The target is the conjugal transfer protein TraX from Eubacteriales, or possibly one domain of it. Its site is a largely hydrophobic surface formed by helices and adjoining loops, with a few polar and charged side chains.

Target sequence: MKLSSNALKWIAMAAMLTDHIGLVLFEYLYVYKGPLLGYCTLLQTPWENVVGIVGYTMRVVGRISFPLYCFLLTEGFLHTRSWRKYWLRLMAFALISEIPFSLAVFDMWVGSVRNVFFELATGILMLQGFRMAQRYYDLRRNVWMLLVFCAASAAAWLGQMDYGVEGMVLIAVFYFLREHRTARAGAGGLVAFTGSWESCFGSGALSAVFLLLYSGEKGGQGNKYLFYCFYPLHLLVLFLIRRYALGIM

The starting design is a 66-residue minibinder with two helices: MSHAKLILLHIAIGAFFIVMVDLIDSGGASEEDKELKREKLKILLEKIIELFKEMVEDTIKKIESQ

The predicted pose of the binder on its target:
């Protein structure tokens, strides 16, 4: 069985939706809403444990989303005609998505963490730095690559981006191993394993299965703006469901 | 400080792959230069394993405290 680039995008979006349903709705109800109010109809029934289990399971399944997004970013970088336009699109959507992200995740207009588009945009800058460093054939090449990686990682960490340094490692691994399909999937899975270990017992490693099934084909001319717009829209919808449909009135 | 360990782990992994790719692409380098890179890879790998073992131990302690 083989997966096209378009199919991989749909899998990544579905996993992301699953993750955020678990986070924004189920985890919020289990941890914050029920205990604070003293009674929530779901938490006042024998179904209380089911809310917690379903929420956690959705988070476990959703851990594959971020590695797939990092991979798709790297593939997009390798095929783009203009990395500057690609970066500007990511930054534009990062700014658009910040309010929906902060509202959905933190129930605040400005949260403590920046959304994933900031991290992906930083990844593009890192990849361009790697490409420029590969013009050297001596020690300067290694030094420049390490400096670029450390600078991007510092930006992700100090900028409080959603996935921190993990995103930079994933993007770097996918870029450097682009010619070795099996090693690329395995290394990406390993990094995702370490990043999801404490929260979800390493379930992010399951993204490697989809990377191994990836054919390298584009799968037609997918709508790139659907892929970008999905992120802010699904978060806004989930926030509105929580705020106005689930009794936070 | 488990957050700091995760950051160090990911930095070590990133550095490992950068050095590894540089070694693979260094067809014109002396054997002395290649051996230095192999030694760097060994050191980085040992650090990666050490850091992950510590993360597992921290997880076990967290579970035991519940």
């Amino acid at each position: 069985m083989k997966l096209s680039s378009n199919a991989l995008k749909w899998i990544a979006m579905a996993a992301m939706l699953t993750d955020h349903i678990g986070l924004v709705l189920f985890e919020y109800l289990y941890v914050y809403k029920g205990p604070l109010l003293g009674y929530c109809t779901l938490l006042q029934t024998p179904w209380e444990n089911v809310v917690g289990i379903v929420g956690y399971t959705m988070r476990v399944v959703g851990r594959i989303s971020f590695p797939l997004y990092c991979f798709l970013l790297t593939e997009g970088f390798l095929h783009t005609r203009s990395w500057r336009k690609y970066w500007l699109r990511l930054m534009a959507f990062a700014l658009i998505s910040e309010i929906p992200f902060s509202l959905a995740v933190f129930d605040m207009w400005v949260g403590s963490v920046r959304n994933v588009f900031f991290e992906l945009a930083t990844g593009i800058l890192m990849l361009q730095g790697f490409r420029m460093a590969q013009r050297y054939y001596d020690l300067r090449r290694n030094v420049w690559m390490l400096l670029v990686f450390c600078a991007a990682s510092a930006a992700a960490w100090l900028g409080q981006m959603d996935y921190g340094v993990e995103g930079m490692v994933l993007i770097a691994v996918f870029y450097f191993l682009r010619e070795h399909r099996t090693a690329r999937a395995g290394a990406g899975g390993l990094v995702a394993f370490t990043g999801s270990w404490e929260s979800c017992f390493g379930s992010g490693a399951l993204s490697a299965v989809f990377l191994l099934l990836y054919s390298g084909e584009k799968g037609g001319q997918g709508n790139k703006y659907l892929f970008y717009c999905f992120y802010p829209l699904h978060l806004l919808v989930l926030f509105l469901i929580r705020r106005y449909a689930l009794g936070i009135m | 400080m488990s957050h700091a360990k995760l950051i160090l782990l990911h930095i070590a992994i990133g550095a490992f792959f950068i050095v590894m790719v540089d070694l693979i692409d260094s067809g014109g380098a002396s054997e002395e230069d290649k051996e230095l890179k192999r030694e760097k890879l060994k050191i980085l790998l040992e650090k990666i394993i050490e850091l992950f073992k510590e993360m597992v131990e921290d997880t076990i302690k967290k579970i035991e405290s519940q």

All structures and binding changes described here are computed, and none is confirmed by measurement. Below, residues numbered up to 66 belong to the binder, and those from 130 upward belong to the target. Each trial modifies the current lead, which is initially the starting design.

Trial 1 is H10->M in the first helix. H10 rests against target V165, E166 and V169 and hydrogen-bonds to T194. Relative to the current lead, the substitution greatly weakens the predicted association and is dropped. The variant cannot be placed reliably on the target. A plausible cause is that methionine cannot replace the hydrogen bond.

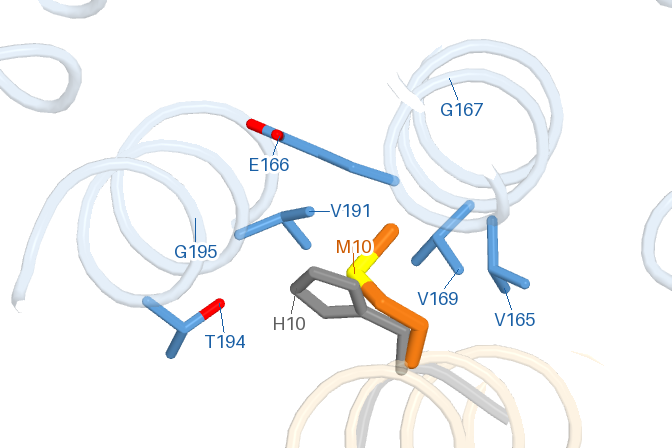
H10->M overlaid on the earlier pose near target V165, E166, V169 and T194, with the old side chain gray, the new one orange and target residues blue. Dashes in these pictures mark polar contacts in a single prediction; a bond that most other predictions lack is treated as absent in the text.

Trial 2 is I11->R/A15->L. I11 grazes target F149 and V165, while A15 grazes L146 and F149. Modelling suggests that the pair severely hinders recognition, so neither is kept. No dependable binding arrangement emerges. Charge on a hydrophobic surface or added bulk could be responsible, but the two are not separated.

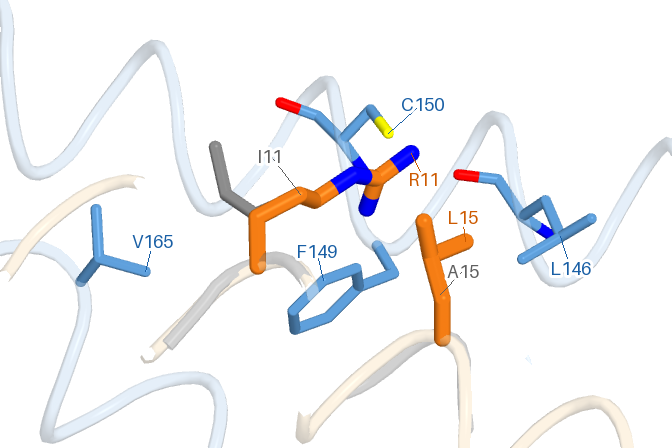
I11->R/A15->L overlaid on the earlier pose near target L146, F149 and V165.

Trial 3 is I7->S, replacing an isoleucine that lies against target W157. Applied to the current lead, it strongly favors predicted binding and is carried forward. S7 hydrogen-bonds to W157, so a small polar group may suit this spot beside the indole ring. Elsewhere, T59 gains packing against target W197 as F52 loses it, and D22 loses its hydrogen bond to N142.

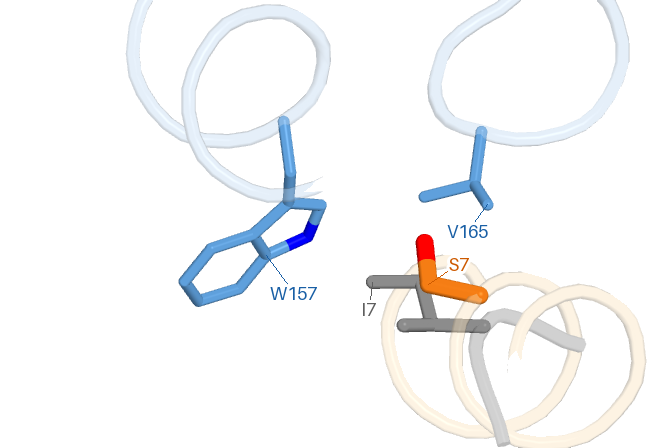
I7->S with target W157 and V165.

Trial 4 is L36->I/K40->L in the second helix. L36 has no consistent target contact, and K40 only brushes N142. Should both be adopted, the target is expected to be held more tightly, and they join the current lead. I36 meets target L139, while L40 lightly touches N142 and L146. Either the added packing or the removal of a charge could help, and neither can be credited alone.

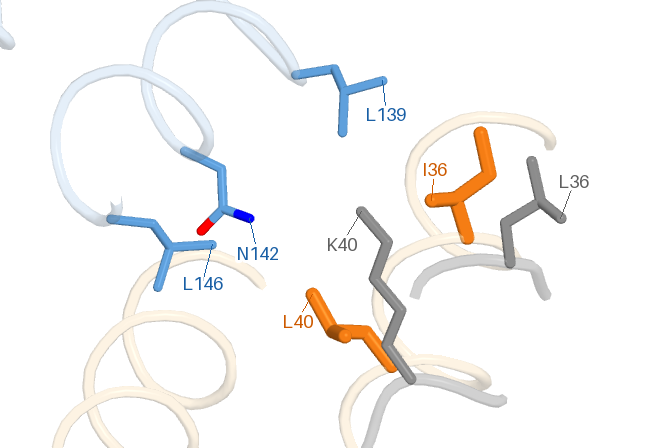
L36->I/K40->L with target L139, N142 and L146.

Trial 5 is F52->M, where the phenylalanine sits against target F193 and T194. Introducing it brings an improvement in predicted binding, and it is retained. M52 contacts L190 instead. A flexible chain probably fits between binder and target more easily than a rigid ring.

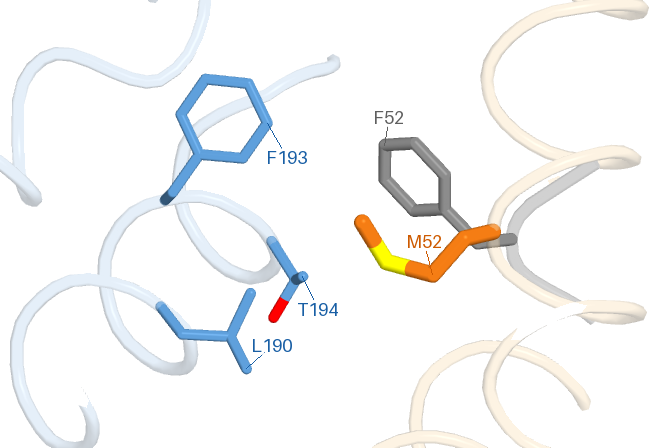
F52->M with target L190, F193 and T194.

Trial 6 is H10->Y/D25->A. H10 still contacts target V165, E166, V169 and T194, while D25 just reaches R141. Taken together, the substitutions appear to disfavor binding in the model and are set aside. Y10 preserves the histidine's contacts and adds hydrogen bonds to the backbone of T194 and G195. However, binder M1 loses E198 and H3 loses W157, suggesting that the larger ring displaces the start of the helix.

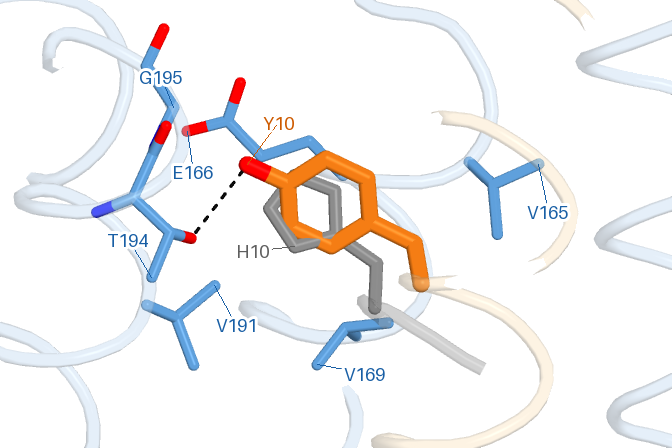
H10->Y with target V165, E166, V169, T194 and G195.

Trial 7 is V19->T, at a valine that leans on target L146. Relative to the current lead, it strengthens the predicted association and is carried forward. T19 touches and hydrogen-bonds to N142. New hydrogen bonds also link the backbone of D25 to R141, and D33 to the backbone of L139. Threonine likely helps by offering a hydroxyl to a polar neighbor while keeping valine's shape.

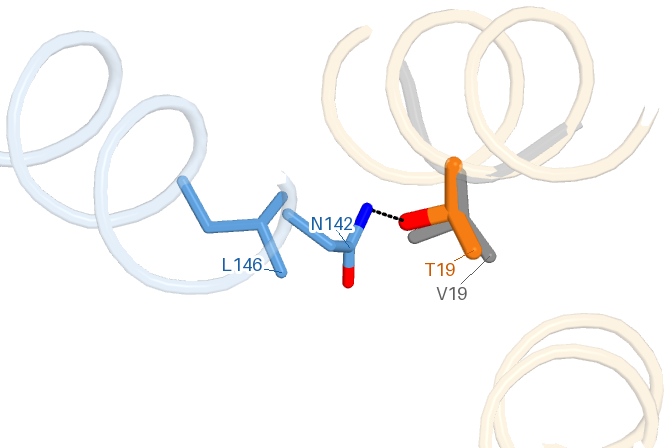
V19->T with target N142 and L146.

Trial 8 is M52->I. In the current lead, M52 now lies against target T194. The model suggests that recognition is essentially unaffected, and methionine stays. I52 makes no persistent target contact, which suggests that the earlier gain here comes more from removing phenylalanine than from a particular methionine contact.

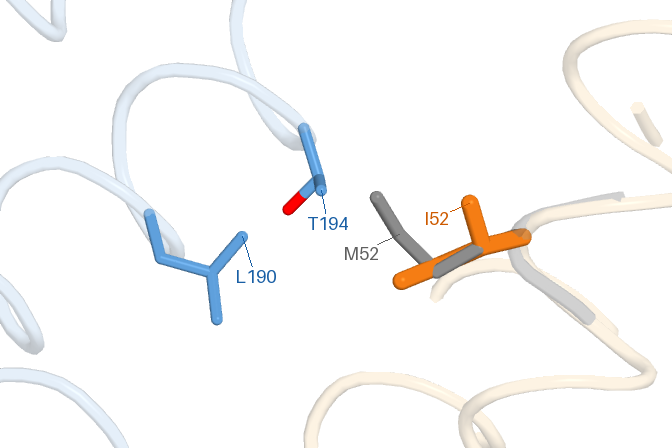
M52->I with target L190 and T194.

Trial 9 is H10->Y alone, replacing the histidine that lies against target V165, E166 and V169 and bonds to T194. Applied to the current lead, it disfavors predicted binding and is not kept. Y10 bonds to T194 and the backbone of G195, but H3 again loses W157, and L6 loses T194. Tyrosine thus carries a cost without D25->A, probably because its bulk disturbs neighboring contacts.

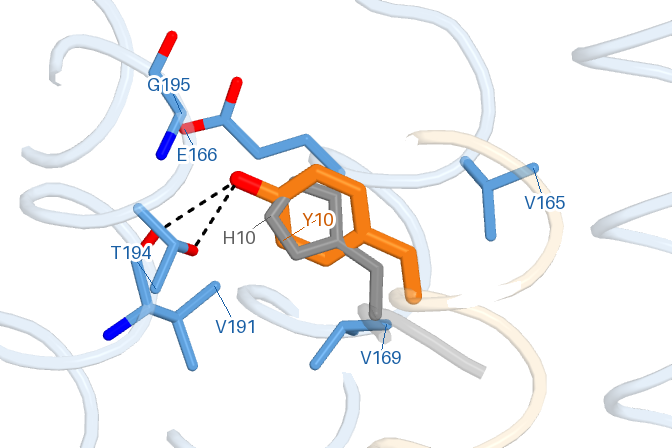
H10->Y with target V165, E166, V169, T194 and G195.

Trial 10 is G14->L, at a glycine in marginal contact with target F149 and V169. Should it be adopted, the target is expected to be held about equally tightly, so glycine remains. L14 reaches F149, A172 and V173, but the binder shifts, with H10 and I13 trading V165 and V169, respectively, for V191. The rearrangement may cancel the benefit of the new packing.

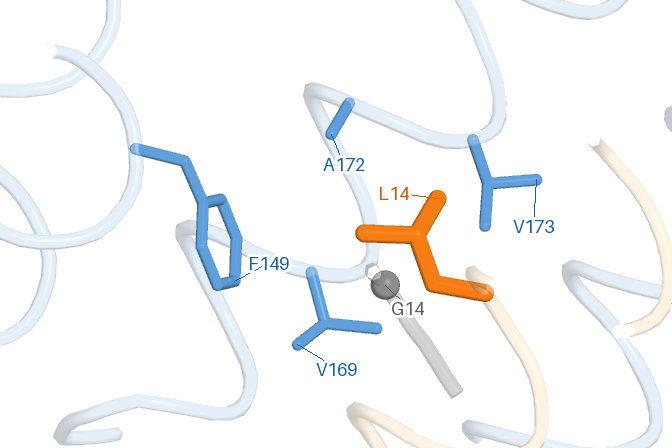
G14->L with target F149, V169, A172 and V173.

Trial 11 is G14->I, at the same glycine beside target F149 and V169. Introducing it brings a decline in predicted binding, and it is dropped. I14 contacts V169, A172 and V173, and the binder shifts again. Isoleucine branches closer to the backbone than leucine, which may be harder to accommodate where the helix runs close to the target.

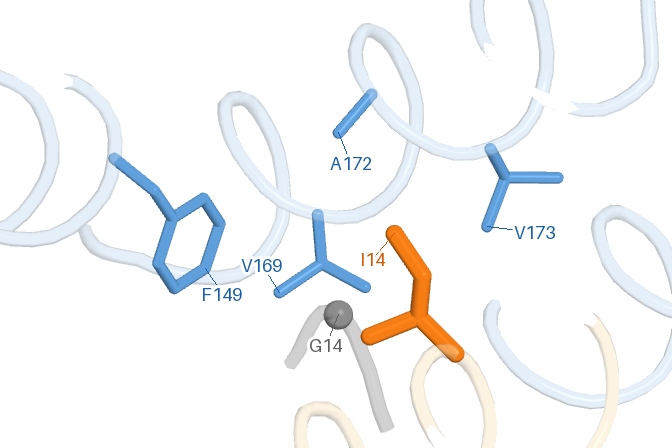
G14->I with target F149, V169, A172 and V173.

Trial 12 is H10->Q, again at the histidine among target V165, E166, V169 and T194. Taken on its own, it appears binding-neutral in the model, and histidine stays. Q10 no longer packs against the two valines but keeps the E166 contact and the T194 hydrogen bond. Alongside methionine and tyrosine, this points to a need for hydrogen bonding from a side chain of moderate size.

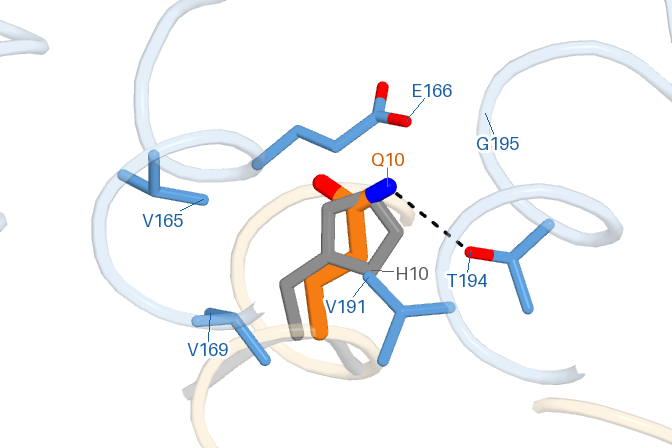
H10->Q with target V165, E166, V169 and T194.

Trial 13 is D33->N. D33 touches target L139 and bonds to its backbone, close to the similarly charged D138. Relative to the current lead, the predicted association is about the same, so aspartate remains. N33 hydrogen-bonds to D138 and contacts both D138 and L139. Relief of repulsion may be offset by losses, including the bond to the L139 backbone and the one between D25 and R141.

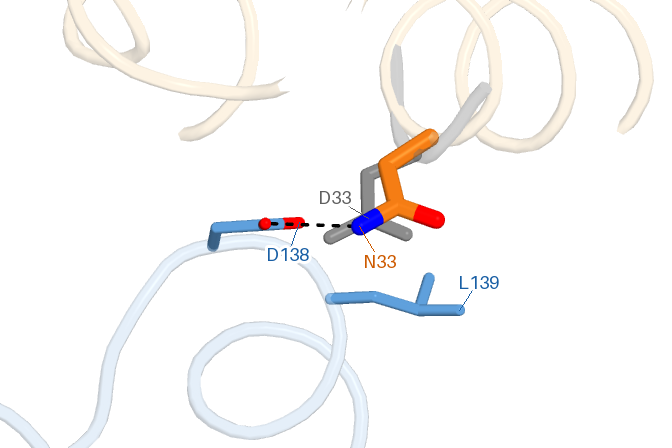
D33->N with target D138 and L139.

Trial 14 is D22->F. D22 forms a salt bridge with target R141 and rests against N142 and M145. Modelling suggests that the substitution severely hinders recognition, and it is discarded. F22 touches all three residues and F176, but the salt bridge disappears, and L6, S7 and L9 lose contacts farther along the helix. Hydrophobic bulk seems a poor replacement for a polar partner to the arginine.

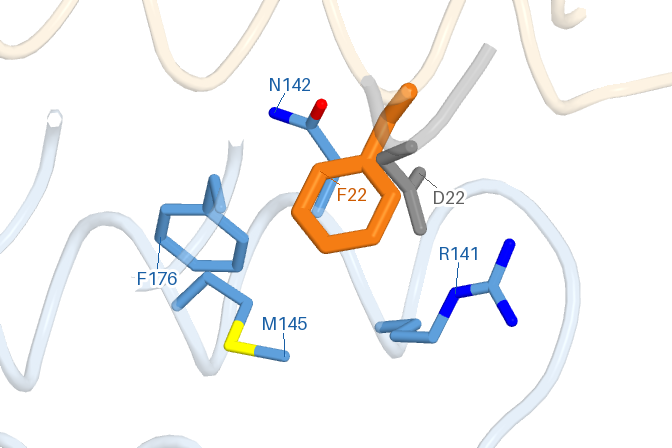
D22->F with target R141, N142, M145 and F176.

Trial 15 is D22->E, lengthening the acidic side chain paired with target R141. Applied to the current lead, it is predicted to be binding-neutral and is not adopted. E22 keeps the salt bridge and the contacts with N142 and M145, which probably explains why the extra length is tolerated.

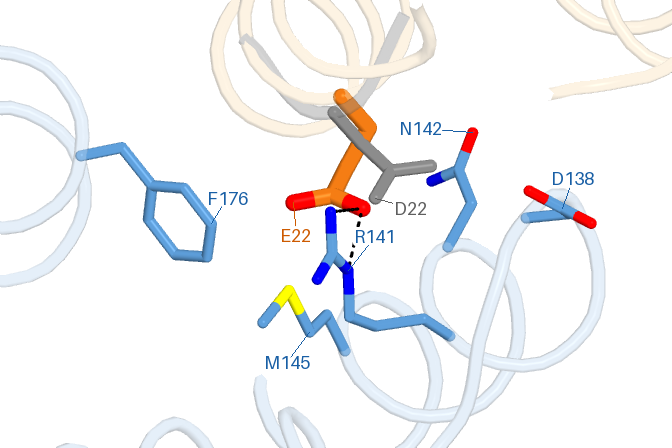
D22->E with target D138, R141, N142 and M145.

Trial 16 is I11->A/D22->Q. I11 now lies against target F149, and D22 pairs with R141. Should both be adopted, the target is expected to be held about as tightly, and the current lead stands. A11 only skims F149 and V165, while Q22 hydrogen-bonds to R141 and still contacts N142 and M145. A neutral partner for the arginine may therefore suffice, although the two substitutions could mask each other's effects.

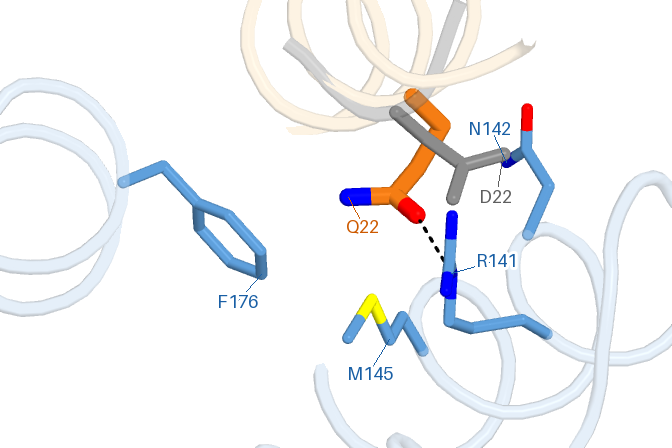
D22->Q with target R141, N142, M145 and F176.

The best design overall is the one from trial 7, carrying I7->S/V19->T/L36->I/K40->L/F52->M. It is predicted to bind far better than the starting design, and its interface is modelled with confidence.

Final sequence: MSHAKLSLLHIAIGAFFITMVDLIDSGGASEEDKEIKRELLKILLEKIIELMKEMVEDTIKKIESQ

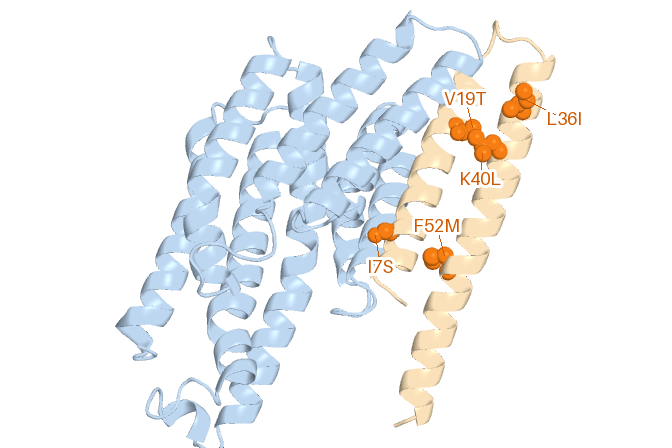
The whole final complex, with the target pale blue, the binder pale orange and side chains that differ from the start shown as orange spheres.

The predictions favor a binder that lays a hydrophobic helix across this site and supplies polar partners where the target offers them. Binder I13, F17, I18 and V21 form the hydrophobic center, covering a patch that includes target F149, V169, V173 and F176, though these binder positions are not varied here. On one side, position 10 does best with a moderately sized hydrogen-bonding residue for T194, either histidine or glutamine. Serine is strongly preferred to isoleucine at 7, perhaps for its size, since in the final model it contacts V165 and no longer bonds to W157.

On the other side, the predictions favor threonine at 19 for N142 and a polar partner for R141 at 22, meaning aspartate, glutamate or possibly glutamine. On the second helix, they favor I36 and L40 together, near L139 and N142, and methionine or isoleucine at 52, with M55 and T59 resting against W197.

They argue against methionine or tyrosine at 10, isoleucine at 14, phenylalanine at 22 or 52, and arginine at 11 combined with leucine at 15. Larger side chains that add local contacts bring no predicted gain here when they dislodge contacts elsewhere along the first helix.